# Reading substitutions in a minibinder against MTH_1463

MTH_1463 is an uncharacterized protein from Methanothermobacter thermautotrophicus, paired here with an 84-residue helical minibinder.

Target sequence: MEVFVMSTSLGDEVIVMQSRSYSCGPAALATVLRNLGVNCTEAELAELAGTDESGTTMYGLIVAATSKGLRARGVKMELNDLRKNHIVFVKYGDTCHYTVIMSMDERNVTLADPALGRITVKREIFSRIFTGNVLVVERPCD

Starting binder: MSEEERKEAIAKVEMKGFENYIENLLELLKKTDDPKMKEMYKQAIDRAQITIYLQLLEMLESNKELGERFKKVQEKVREEVAKQ

Here is the predicted structure of the unmutated complex.
Amino acid sequence: MEVFVMSTSLGDEVIVMQSRSYSCGPAALATVLRNLGVNCTEAELAELAGTDESGTTMYGLIVAATSKGLRARGVKMELNDLRKNHIVFVKYGDTCHYTVIMSMDERNVTLADPALGRITVKREIFSRIFTGNVLVVERPCD
Amino acid sequence: MSEEERKEAIAKVEMKGFENYIENLLELLKKTDDPKMKEMYKQAIDRAQITIYLQLLEMLESNKELGERFKKVQEKVREEVAKQ
């Protein structure tokens, strides 16, 4: 309730919603690829990443992004290092989830979440679910 | 009633509502043979778990009873969804 807010977006960023309970990884990747100008469906990325009922590995997402011509790497980061389009691995108790950073300020983190859509979470709350594991996806130089 | 006691009472009401909601969704999941409906129920279950966790995180960390109740729900969901 007070710890997160569903907000209306100003702008035309598109959030790819997960189509399956286990497809948050490829959905997150699809959102980021669209923001980078690469039009690709969640289903295509799920196939490339080897997504199954157990979810998607970071390695699988790297393979999928690379197959689409992007650079991708898994990195351990502190909260202050997070930037727009970082795909972050979070945990809700025992449940693992991928979500996407839209923006961050001193008090809040706004996420393009594959399950919930655009949400804003207090920075303090986000710090408790963030594992430090980040997938960075970038267009190649040149 | 202290502020802490009031927050705890509210959280217990929200936890009970969440537990009931999940139980209802799990029953629907068990009864349907339609793959699209199964997927809809699984996703609703996931959204509910994420939402309540974010709403109650501080209380789930500080109140052992509520923390254990949430963990129990997650365990039950994993077991039941695996059967579907």
């Amino acid at each position: 309730m007070e710890v997160f807010v569903m907000s209306t977006s100003l702008g035309d960023e598109v959030i790819v919603m997960q189509s399956r309970s286990y497809s948050c990884g490829p959905a997150a990747l699809a959102t980021v690829l669209r923001n980078l100008g690469v039009n690709c469906t969640e289903a295509e990325l799920a196939e490339l990443a080897g997504t199954d009922e157990s979810g998607t590995t970071m390695y699988g997402l790297i393979v999928a992004a690379t197959s689409k011509g992007l650079r991708a790497r898994g990195v351990k980061m502190e909260l202050n290092d997070l930037r727009k389009n970082h795909i972050v691995f979070v945990k809700y108790g025992d449940t693992c989830h991928y979500t996407v950073i839209m923006s961050m300020d001193e008090r809040n983190v706004t996420l393009a979440d594959p399950a919930l859509g655009r949400i804003t979470v207090k920075r303090e709350i986000f710090s408790r679910i963030f594992t430090g594991n980040v997938l960075v996806v970038e267009r190649p130089c040149d | 009633m202290s502020e802490e006691e009031r927050k705890e009472a509210i959280a217990k009401v929200e936890m009970k509502g969440f537990e009931n909601y999940i139980e209802n969704l799990l029953e629907l999941l068990k009864k349907t043979d339609d793959p699209k409906m199964k997927e809809m129920y699984k996703q609703a279950i996931d959204r509910a778990q994420i939402t309540i966790y974010l709403q109650l995180l501080e209380m789930l960390e500080s109140n052992k009873e509520l923390g254990e109740r949430f963990k129990k729900v997650q365990e039950k969901v994993r077991e039941e969804v695996a059967k579907q």

The target's site includes strand residues Phe4, Tyr92 and Leu116, helix residues Ile125, Arg128 and Ile129, and loops around Ser21 and Asp94. The binder meets it mainly through helix 2.

All structures and outcomes here are computed, not measured. Each variant is compared with the reference, the best design so far, and its substitutions carry forward only if it ranks better. Substituted residues always belong to the binder.

## Lys12 to Tyr

What does an aromatic ring do here in helix 1?

Prediction: The ranking is about the same. Neither residue keeps contact with the target, although binder Thr51 loses its packing against target Phe4.

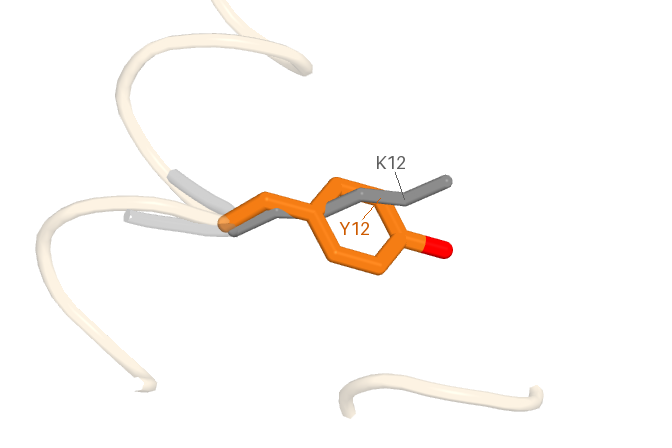
Lys12 to Tyr, old side chain gray and new orange; target residues, blue elsewhere, are too distant to draw. Here and below, any dashes link polar atoms that lie close in one sampled model; only those that persist from model to model count as bonds in the text.

## Glu39 to His and Glu58 to Trp

How do two rings compare with two acids on helix 2?

Prediction: The pair ranks worse. Salt bridges to target Arg20 and Arg128 disappear. His39 instead hydrogen-bonds to the backbone of target Ser19, Trp58 lies against target Met1 and Arg128, and binder Gln43 loses its loop contacts. Either substitution could be responsible.

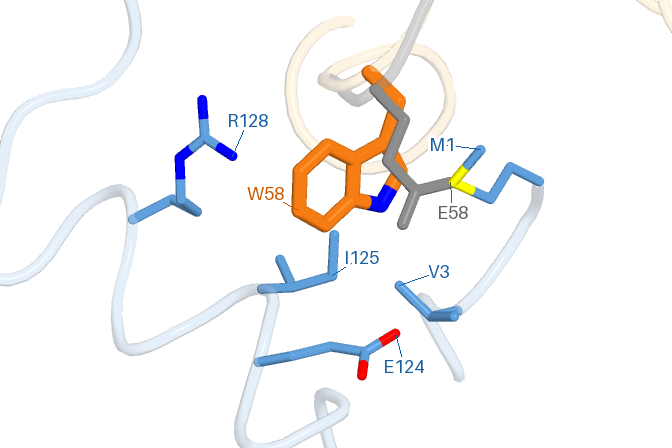
Glu58 to Trp, with target Met1, Ile125 and Arg128.

## Thr51 to Trp and Lys71 to Tyr

What follows from adding aromatics to helices 2 and 3?

Prediction: They are predicted to be tolerated, without gain. Trp51 trades target Phe4 for Val3 and Val5, while Tyr71 newly reaches target Gly93 and Asp94. Losses may offset this: binder Leu54 leaves Phe4, and binder Tyr53 loses its hydrogen bond to Gly93.

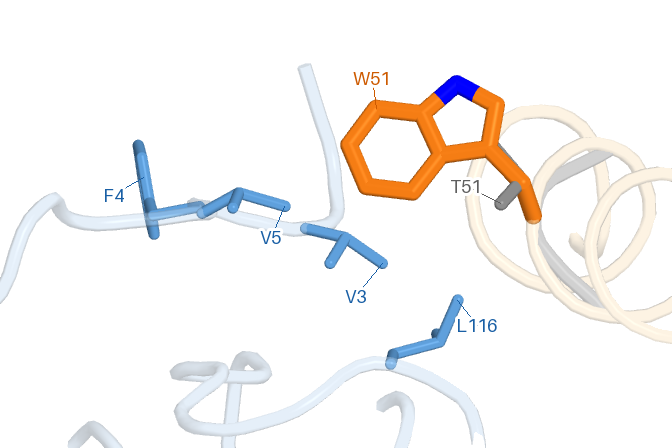
Thr51 to Trp, with target Val3, Phe4 and Val5.

## Ile52 to Tyr

Does exchanging a branched side chain for a phenol on helix 2 matter?

Prediction: Tyr52 is predicted to improve binding and enters the reference. Neither residue steadily touches the target. Its binder neighbor Thr51 gains packing against target Leu116, so the effect may be indirect.

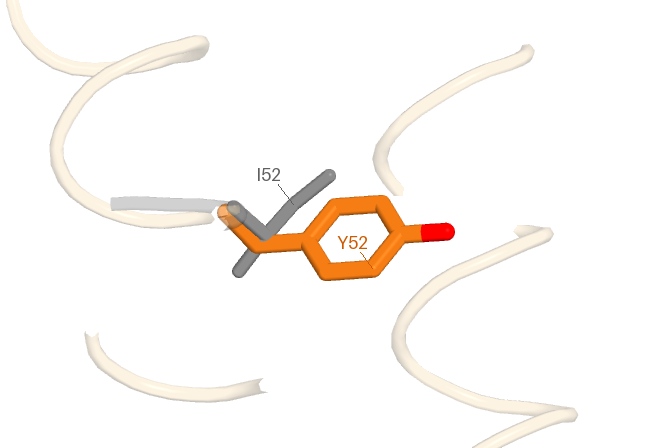
Ile52 to Tyr, with no target residue near enough to draw.

## Leu54 to Phe

How does a larger hydrophobic residue fare here on helix 2?

Prediction: It ranks far worse. Leu54 nestles against target Phe4, Tyr92 and Ile129, whereas the variant cannot be placed reliably. A rigid ring probably fits this space poorly.

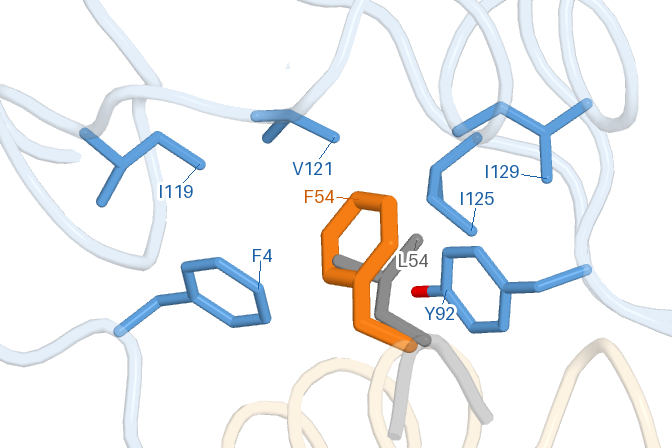
Leu54 to Phe, with target Phe4, Tyr92 and Ile129.

## Glu58 to Pro and Lys64 to Glu

What comes of proline in helix 2 and a charge reversal in helix 3?

Prediction: The pair outperforms in silico, and both substitutions carry forward. Pro58 keeps contact with target Ile125, shedding both a salt bridge to target Arg128 and a like-charge encounter with target Glu124. Relieved repulsion may help, but position 64, despite lacking steady target contacts before or after, could also contribute.

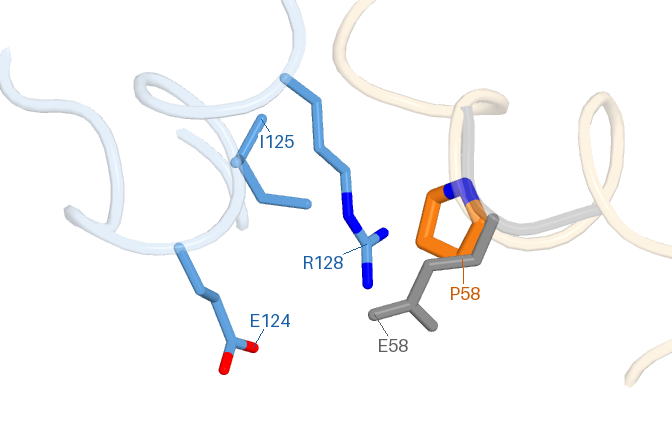
Glu58 to Pro, with target Glu124, Ile125 and Arg128.

## Arg47 to Leu and Tyr53 to Asp

What if helix 2 loses a positive charge and gains a negative one?

Prediction: The calculation strongly disfavors this variant and finds no dependable binding arrangement. In the reference, Arg47 rests on target Ala115 and Leu116, and Tyr53 on target Tyr92, Gly93 and Ile129. Burying aspartate there is plausibly costly, though neither substitution is isolated.

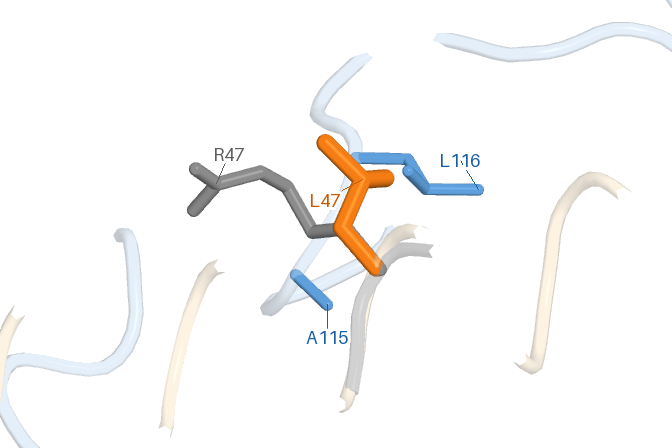
Arg47 to Leu, overlaid on the reference pose, with target Ala115 and Leu116.

## Glu27 to Lys

Does reversing a charge on helix 1 matter?

Prediction: The variant ranks about level with the reference. Neither side chain steadily engages the target.

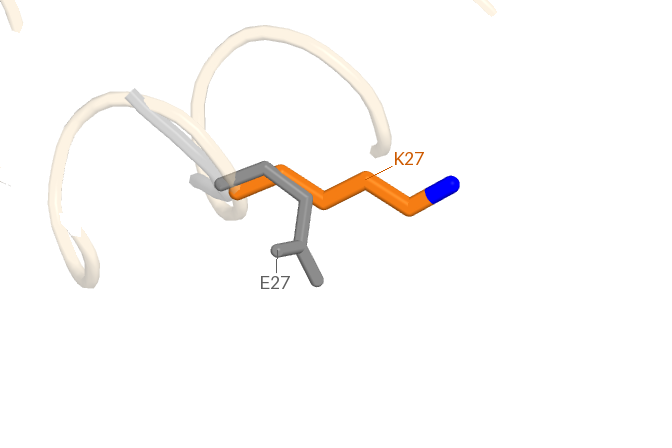
Glu27 to Lys, with no target residue within drawing distance.

## Thr51 to Tyr

How does tyrosine compare with this small helix 2 residue?

Prediction: It is predicted to impair binding. Tyr51 keeps target Phe4 but loses Leu116, and binder Gln74 loses a hydrogen bond to the backbone of target Asp94. Size alone is a doubtful explanation, since tryptophan is tolerated in the earlier pair.

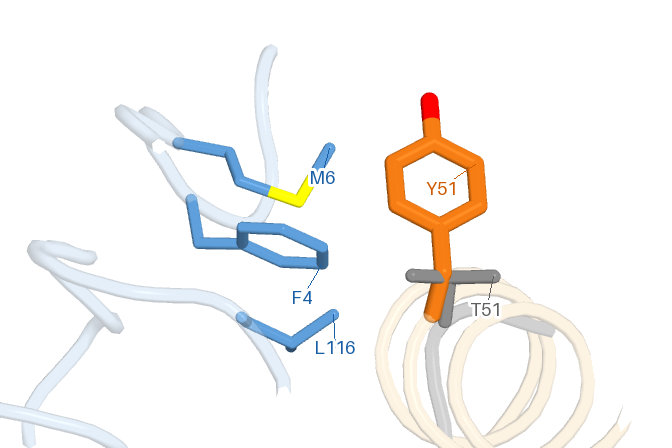
Thr51 to Tyr, with target Phe4, Met6 and Leu116.

## Asp46 to His

What does histidine do in place of this helix 2 acid?

Prediction: The ranking hardly moves. Asp46 only grazes target Gln18 and Ser21. His46 hydrogen-bonds to target His97, and binder Gln49 to target Thr95, so added hydrogen bonds need not bring a gain.

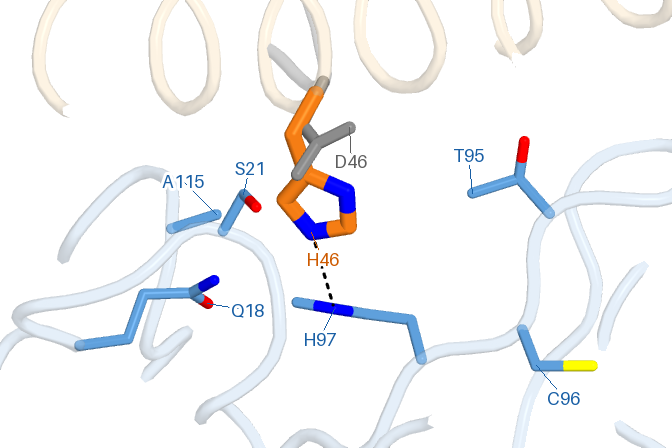
Asp46 to His, with target Gln18, Ser21 and His97.

## Leu57 to Tyr

What happens with a polar ring late in helix 2?

Prediction: The variant underperforms in silico. Tyr57 keeps leucine's contact with target Arg128, adds a hydrogen bond to it and reaches target Ile125. However, binder Leu54 loses target Ile129 and binder Pro58 loses Ile125, suggesting that the ring displaces its neighbors.

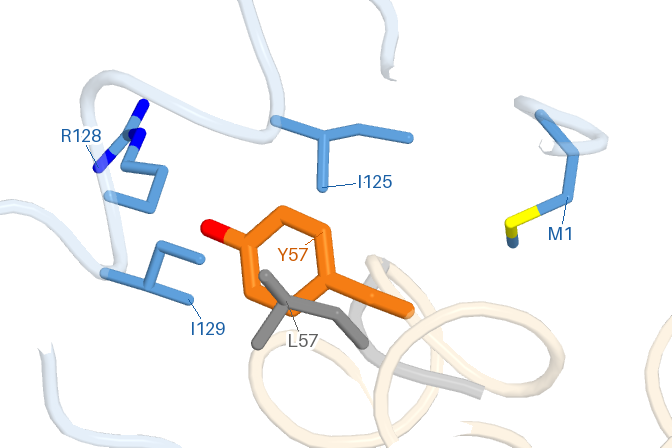
Leu57 to Tyr, with target Ile125, Arg128 and Ile129.

## Asp46 to Gln

How does a longer, neutral amide fare at position 46?

Prediction: Gln46 is predicted to be advantageous and joins the reference. Where aspartate scarcely reaches, glutamine hydrogen-bonds to target Gln18 and the backbone of target Ser21, and also packs against that serine. Its extra reach appears to suit this loop.

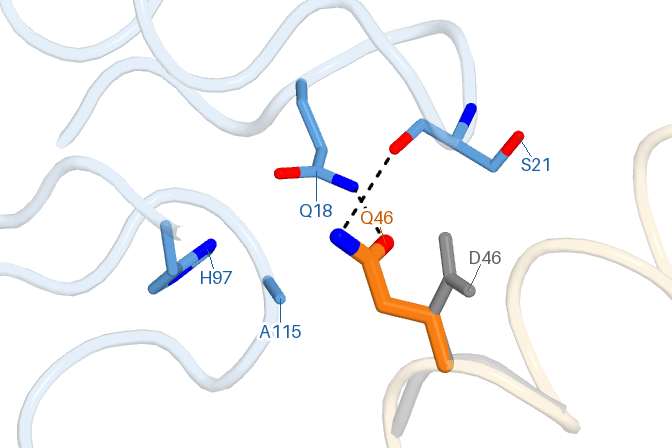
Asp46 to Gln, with target Gln18 and Ser21.

## Gln46 to Leu

What if that amide becomes a hydrocarbon?

Prediction: Leucine ranks about the same, so glutamine stays. Both hydrogen bonds vanish, packing against target Ser21 remains, and binder Gln49 gains a hydrogen bond to target Thr95. The shared packing may matter more than glutamine's own bonds.

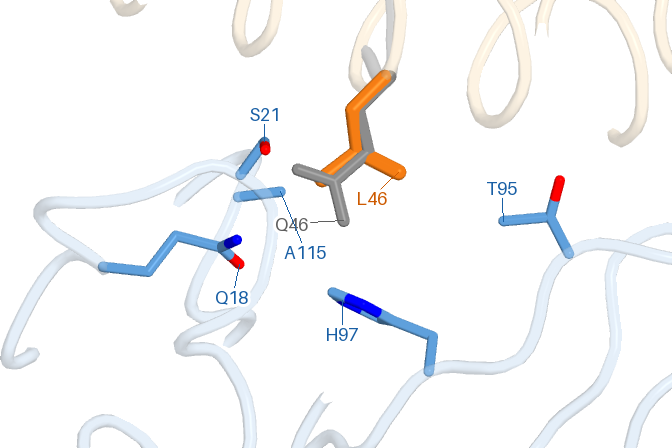
Gln46 to Leu, with target Gln18, Ser21 and Thr95.

## Thr51 to Ile and Arg78 to Lys

How do a nonpolar residue on helix 2 and a shorter base on helix 3 combine?

Prediction: Together they leave the ranking essentially unchanged. Ile51 preserves packing against target Phe4 and Leu116. Lys78 merely brushes target Asp94, losing arginine's salt bridge.

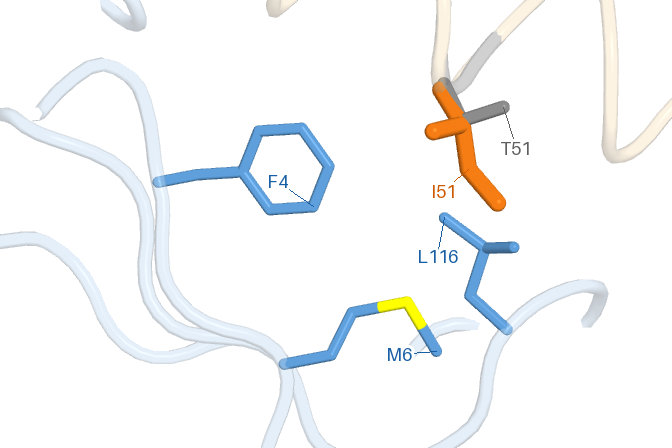
Thr51 to Ile from the paired variant, with target Phe4 and Leu116.

## Thr51 to Ile

What does isoleucine do alone?

Prediction: It is predicted to be tolerated, with no advantage. Branched like threonine, it touches the same target residues, Phe4 and Leu116. By comparison, Arg78 to Lys in the preceding pair seems to cost little.

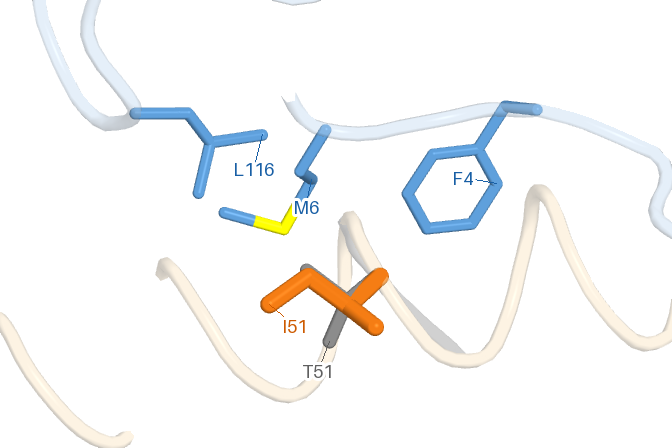
Thr51 to Ile, with target Phe4, Met6 and Leu116.

## Lys42 to Gln

Does neutralizing this helix 2 lysine matter?

Prediction: The calculation shows no clear preference. A glancing contact with target Ser21 becomes a hydrogen bond, which may simply replace one to water.

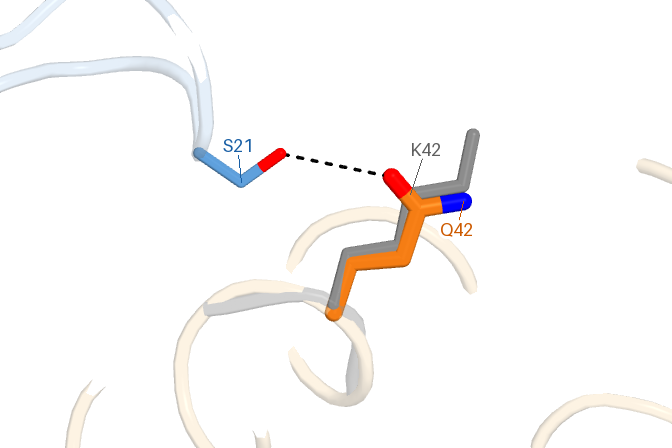
Lys42 to Gln, with target Ser21.

## Leu54 to Arg

How does a long, charged side chain fare at position 54?

Prediction: It is predicted to be severely damaging, leaving no credible placement for the binder. Leu54 sits among target Phe4, Tyr92, Val121 and Ile129, largely nonpolar surroundings that probably cannot compensate for burying a charge.

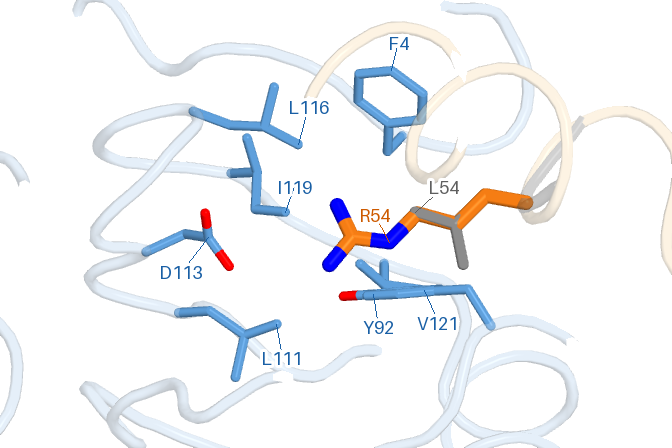
Leu54 to Arg, overlaid on the reference pose, with target Phe4, Tyr92 and Val121.

## Leu57 to Phe and Glu61 to Arg

What do a ring and a charge reversal do at the end of helix 2?

Prediction: The variant ranks worse. Glu61's salt bridge to target Arg128 gives way to adjacent positive charges. Phe57 keeps Arg128 and adds target Ile125, but binder Leu54 and Pro58 lose the same contacts as with Tyr57. Both repulsion and crowding may contribute.

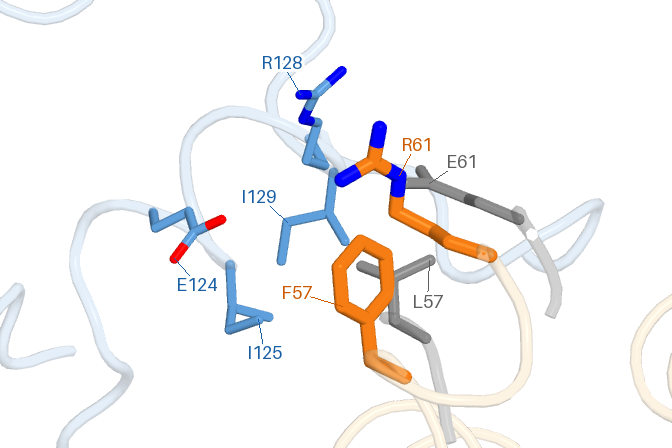
Leu57 to Phe and Glu61 to Arg, with target Ile125, Arg128 and Ile129.

## Gln46 to Ile and Leu54 to Asn

What if one helix 2 position turns nonpolar and another polar?

Prediction: The pair is disfavored by the calculation. Ile46 loses glutamine's hydrogen bonds and only skims target Ser21 and Ala115. Of leucine's partners, Asn54 retains just target Tyr92. Lost hydrophobic packing is a plausible cause, but the two effects cannot be separated.

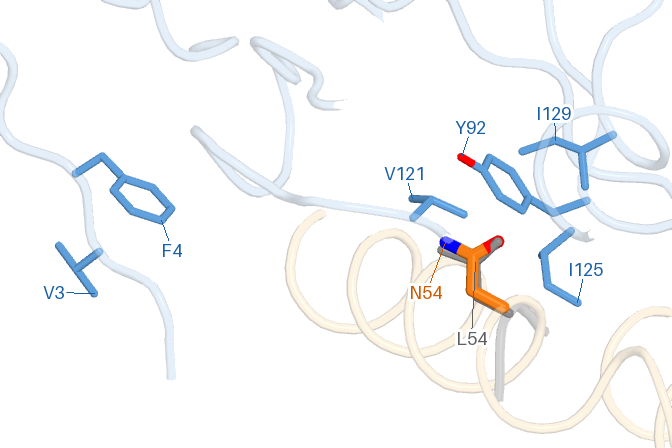
Leu54 to Asn, with target Phe4, Tyr92, Val121 and Ile129.

## The design with Gln46, Tyr52, Pro58 and Glu64

The best design carries Asp46 to Gln, Ile52 to Tyr, Glu58 to Pro and Lys64 to Glu. It ranks far better than the start, and its interface is modelled with confidence.

Final binder: MSEEERKEAIAKVEMKGFENYIENLLELLKKTDDPKMKEMYKQAIQRAQITYYLQLLPMLESNEELGERFKKVQEKVREEVAKQ

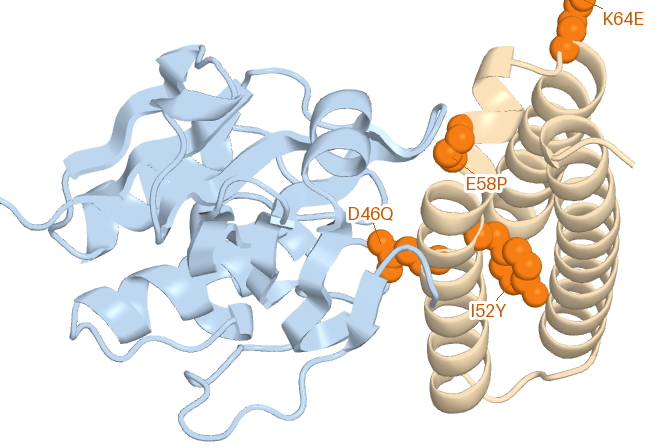
The final complex, target pale blue and binder pale orange, with substituted side chains as orange spheres.

The predictions favor a closely fitted hydrophobic face on helix 2, with binder Ile50, Tyr53 and Leu54 gathered around target Tyr92. Leucine is preferred at binder positions 54 and 57: variants with an aromatic, charged or polar residue at 54, or a ring at 57, all rank worse. Position 51 accepts threonine or isoleucine against target Phe4 and Leu116, but tyrosine is disfavored. Binder Arg47 and Tyr53 are best retained, although they are only changed together.

Around this core, the predictions favor glutamine or leucine at binder position 46, against target Ser21, along with Tyr52 and the Pro58 and Glu64 pair. Evidence from paired substitutions supports keeping binder Glu39 near target Arg20 and binder Glu61 near target Arg128, and avoiding a positive charge at 61. Binder Gln43, Gln74 and Arg78 supply further polar contacts to the target's loops, but extra hydrogen bonds alone do not reliably improve predicted binding.